The target was bacterial holo-[acyl-carrier-protein] synthase: MIKGIGTDLVEKRRIKNAISKFGDKFIEKVLTEKEKEEYQSKTSLHKKISFISNNFACKEATSKALGTGFTKGVSLKSIEVLREDNGSPYLNLLGAAKKRADQNGYEFFKLSISDTKEHSLAVVIGEGK

The starting design was a 63-residue minibinder: MTRVERAVIRAAEDYIANGEDLGDIEDTDISIIEMIYGELGATAEQIRAELERVKREREEARQ

This is the structural model for those sequences.
């Protein structure tokens, strides 16, 4: 059963501006340690911006799929966006996000990320009984 | 209350609920919150003003 759906559209220019203004402090506030490892592996600033923009969009979409937004302790770092070896994204929910998912009967999530030069789009579907 | 005013209040409530200390409201945090709530019309300036207002009220209540 679909328990929630979230979508989000992120303008990459806002991400670029935040990186330019705040540098590593912005990255530390948004990405988990595992996500930072993949971020650092990107070979160009353009790819770094796209990576964090895509993950930001996915984190926002997930918070909407949970029905919480970023409330009740659900934070950017409590929603970890990882990649399989084939590049497919998947979620690892932590802390308050995991608690909310468990309490509301969310069993698994499906997501898709698409981007252009200027925007990241994420769609997240939460499923369970 | 307007949609923008509600968005600003929710942004401030989420900042506080996620354990952030009002003693040092960082521009990085304001920028992140604006990215989240900006599509609803909340600006960084409005969000900061609301957080400073809540900080002042809490300090007054502690006297």
């Amino acid at each position: 059963m679909i328990k929630g759906i979230g979508t989000d559209l992120v303008e990459k220019r806002r991400i670029k501006n935040a990186i330019s203004k705040f540098g590593d402090k912005f990255i530390e506030k948004v990405l988990t340690e595992k996500e930072k490892e993949e971020y650092q592996s990107k070979t160009s600033l353009h790819k770094k911006i796209s990576f964090i923009s895509n993950n930001f969009a996915c984190k926002e979409a997930t918070s909407k799929a949970l029905g919480t937004g970023f409330t009740k302790g659900v934070s950017l770092k409590s929603i970890e966006v990882l990649r399989e070896d084939n590049g497919s994204p998947y979620l690892n929910l932590l802390g308050a996000a995991k608690k909310r998912a468990d309490q509301n009967g969310y069993e698994f999530f499906k997501l898709s990320i698409s981007d252009t030069k200027e925007h990241s789009l994420a769609v997240v579907i939460g499923e369970g009984k | 209350m307007t949609r923008v005013e509600r968005a600003v209040i929710r942004a401030a409530e989420d900042y506080i609920a996620n354990g952030e200390d009002l003693g040092d409201i960082e521009d990085t945090d304001i920028s992140i919150i604006e990215m989240i709530y900006g599509e609803l019309g909340a600006t960084a300036e409005q969000i900061r003003a609301e957080l400073e207002r809540v900080k002042r009220e809490r300090e007054e209540a502690r006297q």

The site combined a hydrophobic helical surface (F22, F26, V30, F56), charged neighbours (R14, K25, K29, E60) and a loop running from F70 to S75. The binder's second helix laid T28, I32, M35 and I36 along that surface, while its E26 and D29 paired with the lysines. From the first helix, binder D14 and N18 reached the target loop. All structures, and all gains or losses in binding, were computed rather than measured.

## Trial 1: E26G, D27E, I36V, E39L

The predicted affinity of the E26G, D27E, I36V, E39L variant came out far behind the starting design. Binder E26 had formed salt bridges with target K25 and K29, and binder I36 had rested against target F56, E60 and F70. The variant could not be placed reliably, so no new contacts explained the loss.

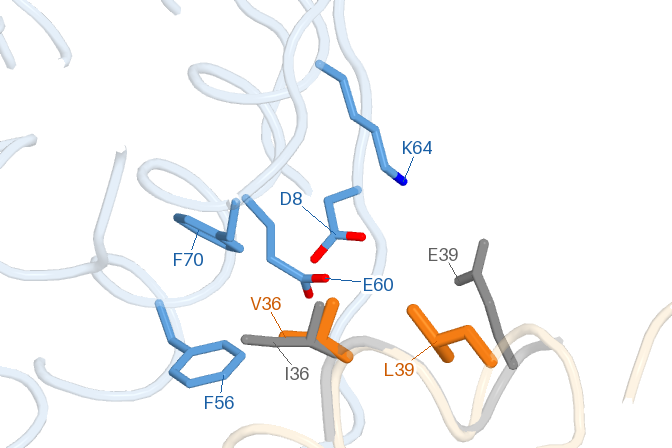
I36V and E39L, overlaid on the earlier pose, with old side chains gray, new ones orange, and target D8, F56, E60, K64 and F70 blue. Throughout, dashed lines are the polar contacts of just the one model drawn; the text counts only contacts that most of the models share.

## Trial 2: I32W

I32W was a probable impairment, and a large one. The isoleucine had nestled among target F26, K29, V30 and F56, whereas the tryptophan variant found no convincing binding position. The bulky indole was probably too large for this space.

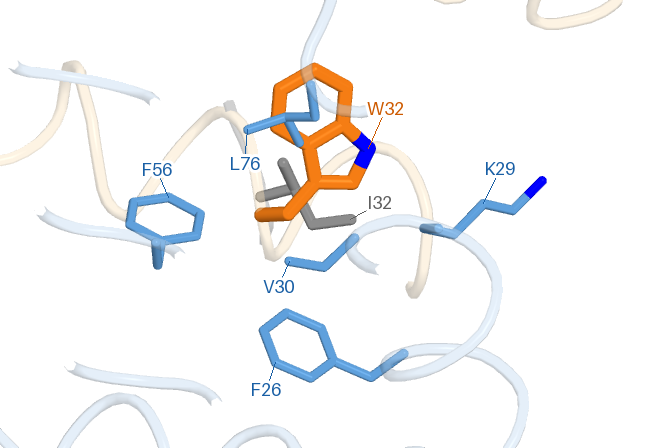
I32W among target F26, K29, V30, F56 and L76.

## Trial 3: S31Y

For S31Y, the model expected binding to rise. Serine, on the second helix, had touched only target F22. Tyrosine kept that contact, reached target A18 and K21, and hydrogen-bonded to the backbone of target R14. Its ring apparently covered more surface while carrying a hydroxyl to a partner beyond serine's reach. This variant became the current lead.

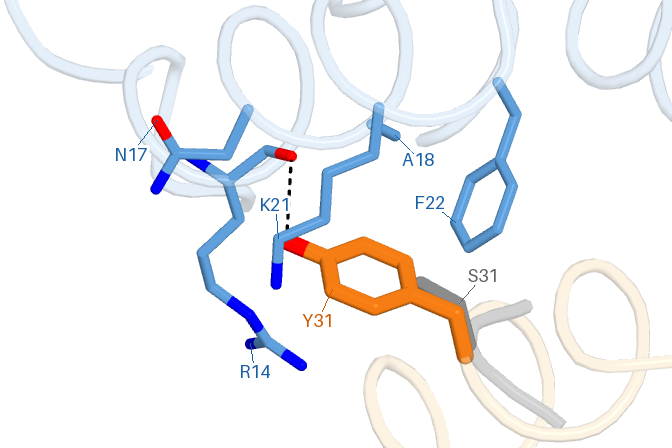
S31Y beside target R14, A18, K21 and F22.

## Trial 4: D29N

The computed effect of D29N on binding was a reduction. Aspartate had formed a salt bridge with target K29. Asparagine still lay against that lysine but offered a neutral hydrogen bond, suggesting that the charge mattered. Binder N18 also lost its packing against target G73.

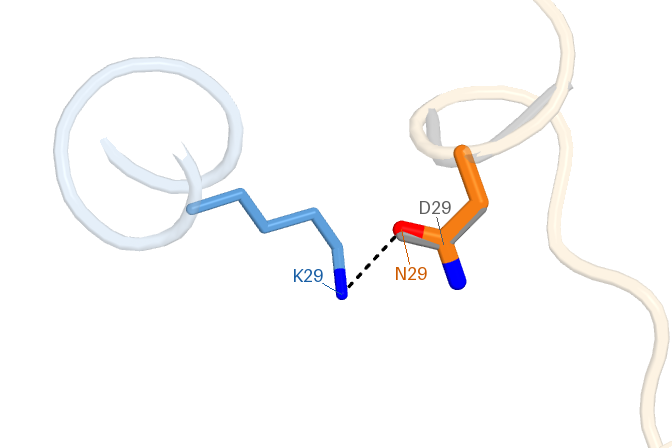
D29N facing target K29.

## Trial 5: A17S, T28V, I33L, I36Q

With A17S, T28V, I33L and I36Q applied, binding was predicted to improve, and all four swaps entered the current lead. V28 kept threonine's contacts with target F22, K25, F26 and K29, perhaps suiting the rings better without a hydroxyl. Q36 retained target F70 and traded F56 for E60, while binder M35 gained target I15. Binder position 17 only grazed the target and 33 made no lasting contact. No single swap could be credited.

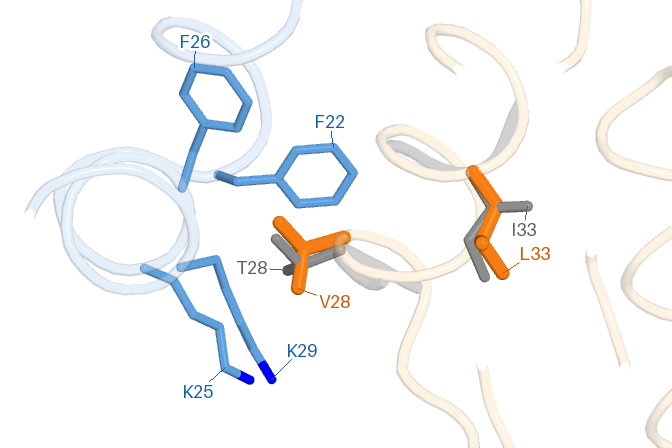
T28V and I33L, shown with target F22, K25, F26 and K29.

## Trial 6: V28E, Y31M, I32N, Q36V

Set against the current lead, the V28E, Y31M, I32N, Q36V variant fell far behind in modelled affinity. No dependable complex emerged. Binder V28 and I32 had both covered target F26, so charged or polar replacements were plausibly costly to bury. Methionine also lacked the hydroxyl that had reached target R14.

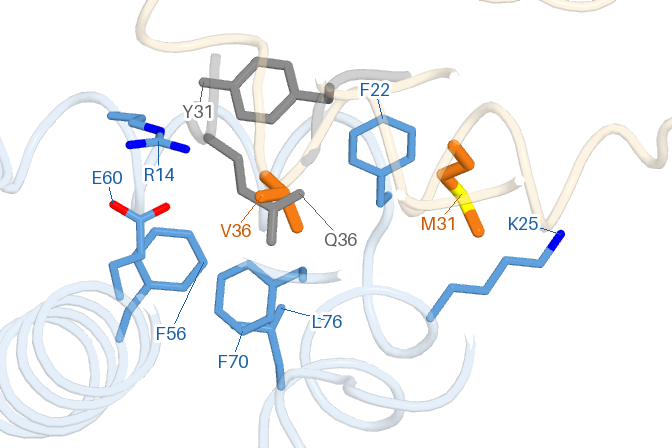
Q36V and Y31M, shown with target R14, F22, F56, E60 and F70.

## Trial 7: D14E, N18R, D27I, E39Y

Together, D14E, N18R, D27I and E39Y were a probable impairment. Binder positions 14 and 27 kept their partners, target F70 and F22. However, R18 gave up asparagine's hydrogen bond to the target F70 backbone, Y39 lost a salt bridge with target K64, and binder Y31 lost its bond to target R14. The missing backbone bonds may have contributed.

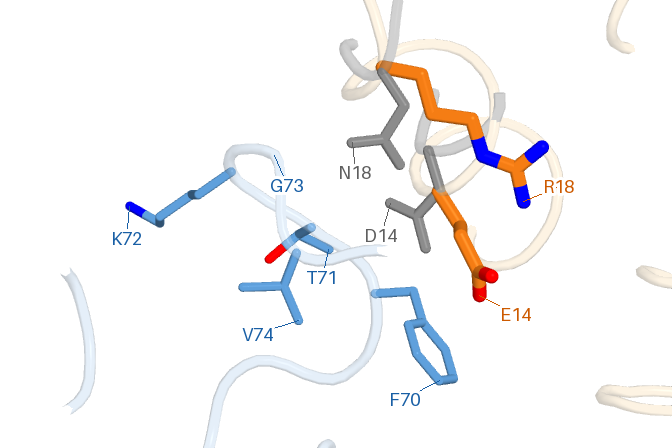
N18R and D14E by the target loop from F70 to V74.

## Trial 8: E39P

For E39P, the model expected binding to hold, and the current lead was kept. Glutamate had paired with target K64 but also sat near the like-charged target D8. Proline merely brushed target R14. Removing an attraction and a repulsion together may have left the balance unchanged.

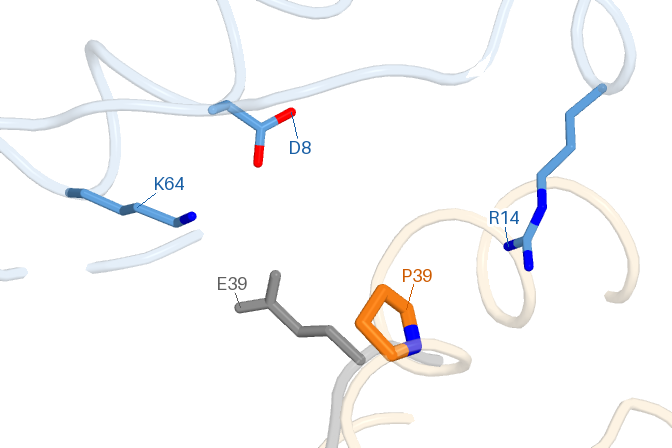
E39P with target D8, R14 and K64.

## Trial 9: V28T, Y31T, M35A, Q36V

The modelled effect of V28T, Y31T, M35A and Q36V was weaker binding. The binder settled differently: position 31 moved from target R14, A18 and F22 to F56, E60 and F70, while position 36 crossed to target F22. Shrinking binder Y31 and M35 may have removed the shape that fixed the earlier orientation.

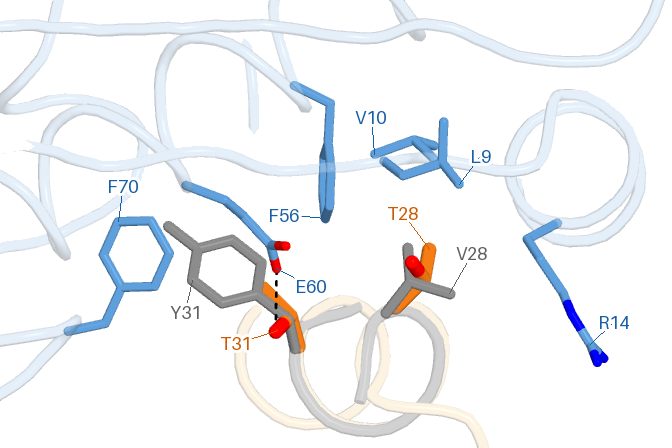
Y31T and V28T near target R14, F56, E60 and F70, with the old binder overlaid on the new pose.

## Trial 10: N18D, E26L, V28T, Q36V

With N18D, E26L, V28T and Q36V applied, predicted binding was reduced. D18 lost the hydrogen bond to target F70, L26 lost the salt bridges to target K25 and K29, and T28 retained only target F22. V36 exchanged target F70 for F56. The losses were too scattered to assign to one swap.

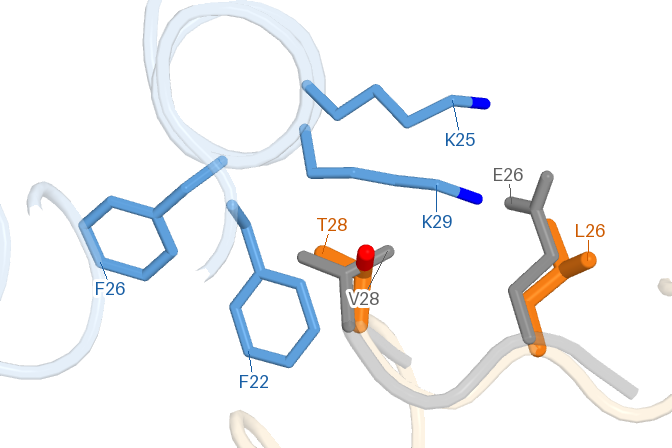
V28T and E26L with target F22, K25, F26 and K29.

## Trial 11: V28Y, M35L, Q36H, E39R

The computed affinity of the V28Y, M35L, Q36H, E39R variant trailed the current lead. Binder Y28, L35 and H36 lost target F26, I15 and F70, respectively. H36 hydrogen-bonded to target E60, and R39 paired with target D8 but approached the positive K64. These new polar contacts apparently did not repay the lost packing and a broken salt bridge between binder E26 and target K29.

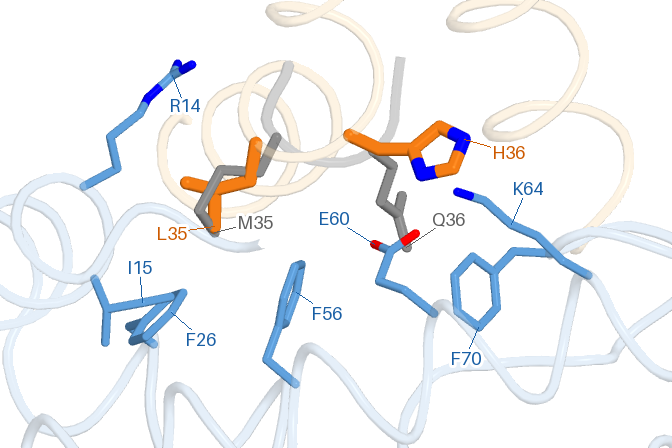
M35L and Q36H with target I15, F26, F56, E60 and F70.

## Trial 12: N18S, Y31L, I32V, Q36Y

N18S, Y31L, I32V and Q36Y amounted to a probable setback. Y36 added contacts with target S63 and K64, but S18 and L31 lost the hydrogen bonds to the target backbone at F70 and R14. The shorter V32 no longer reached target K29. Gains at one position seemingly failed to cover losses at the others.

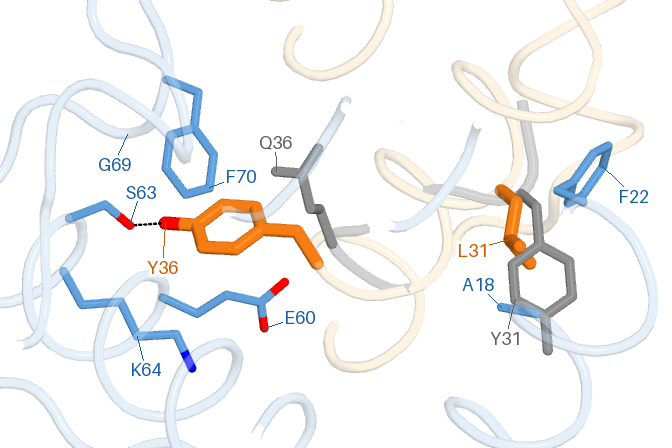
Q36Y and Y31L with target A18, F22, E60, S63, K64 and F70.

## Trial 13: M35L

For M35L, binding was expected to stay about level, and the swap was not kept. Leucine preserved methionine's contacts with target R14, F26 and F56, losing only I15. Either sizeable hydrophobic side chain appeared adequate here.

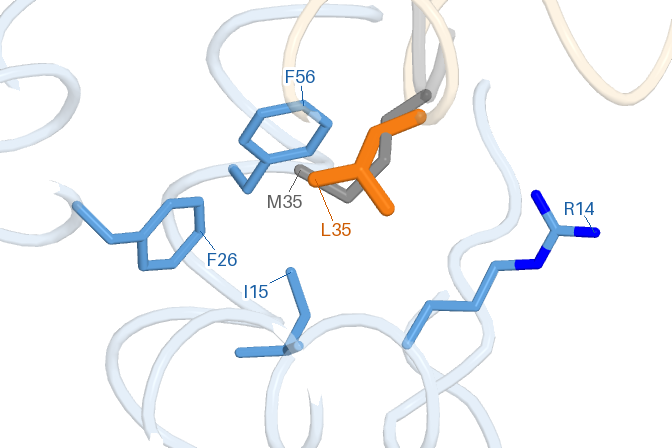
M35L among target R14, I15, F26 and F56.

## Trial 14: D14S, I30V, M35L, K55R

The predicted effect of D14S, I30V, M35L and K55R was an improvement, making this the current lead. Where aspartate had leaned on target F70, the smaller serine hydrogen-bonded to its backbone. Binder E34 also gained a backbone hydrogen bond to target R14. Since M35L alone had been neutral, and binder V30 and R55 lay outside the interface, D14S was a plausible but unproven contributor.

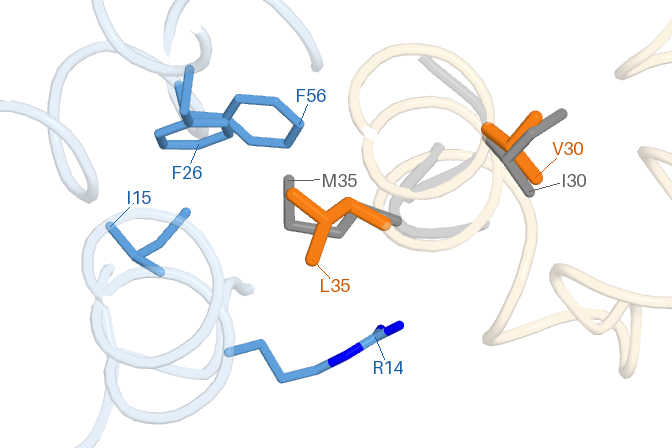
M35L and I30V, shown with target R14, I15, F26 and F56.

## Trial 15: S17A, L35A, Q36M, Q46E

With S17A, L35A, Q36M and Q46E applied, modelled binding dropped sharply. A17 lost serine's hydrogen bond to the target K72 backbone. A35 kept target F56 but lost R14 and F26, and the bonds from binder Y31 and E34 to target R14 disappeared. M36 packed more widely, and E46 stayed clear of the target. Alanine may have left a gap at binder position 35, loosening the nearby contacts.

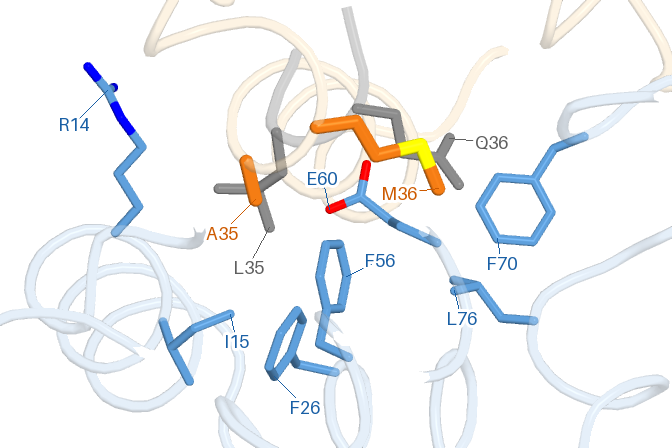
Q36M and L35A with target R14, F26, F56, E60, F70 and L76.

## Trial 16: E26V

The predicted affinity of the E26V variant came out even with the current lead, which was retained. Valine gave up the salt bridge to target K29 and found no new partner. This binder loop charge seemed dispensable, perhaps because binder D29 could pair with the same lysine.

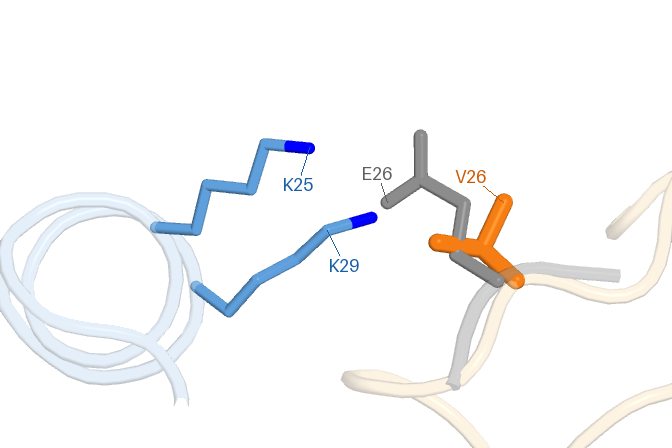
E26V with target K25 and K29.

## Trial 17: I16V, E20L, Q36I, E39P

I16V, E20L, Q36I and E39P were a probable improvement, and were carried forward. Restoring isoleucine added target F56 to the contacts with E60 and F70, plausibly suiting the two rings better than a polar amide. P39 removed the repulsion with target D8, although that swap alone had earlier been neutral. Binder V16 and L20 made no persistent contact, but S14, S17 and N18 gained packing against the target loop. The individual contributions remained unresolved.

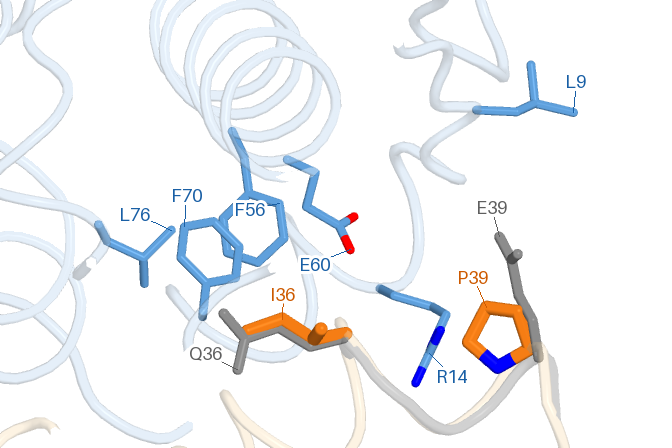
Q36I and E39P with target R14, F56, E60 and F70.

## The resulting design

The trial 17 variant was the best overall, predicted to bind far better than the start: MTRVERAVIRAAESYVSNGLDLGDIEDVDVYILELIYGPLGATAEQIRAELERVRREREEARQ

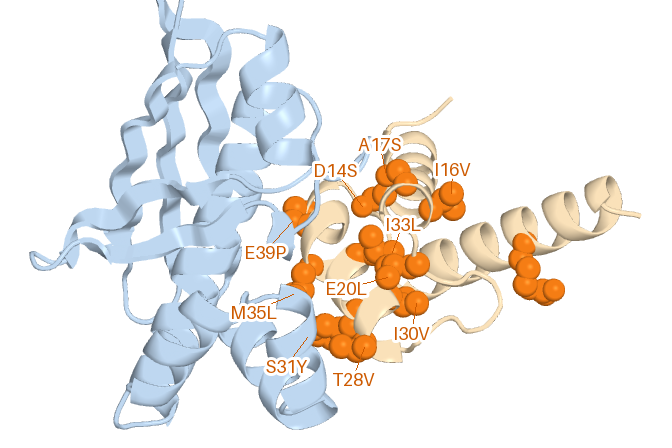
The whole final complex, with the target pale blue, the binder pale orange and side chains changed from the start as orange spheres.

## What this target wanted

The predictions favored a hydrophobic face on the binder's second helix, covering target F22, F26, F56 and F70. It had valine at 28, isoleucine at 32, leucine or methionine at 35, and isoleucine at 36, where glutamine was also accommodated. Single swaps supported binder Y31, which reached the target R14 backbone, and binder D29, which paired with target K29. On the first helix, the small polar S14, S17 and N18 bonded to the target loop's backbone, though their support came only from combined swaps. The acidic side chains at binder positions 26 and 39 appeared optional.

The predictions disfavored tryptophan at binder position 32 and loss of the charge at 29. With less certainty, because these swaps came in groups, they also disfavored glutamate at 28, asparagine at 32, alanine at 35, valine at 36, and replacing binder N18 or Y31.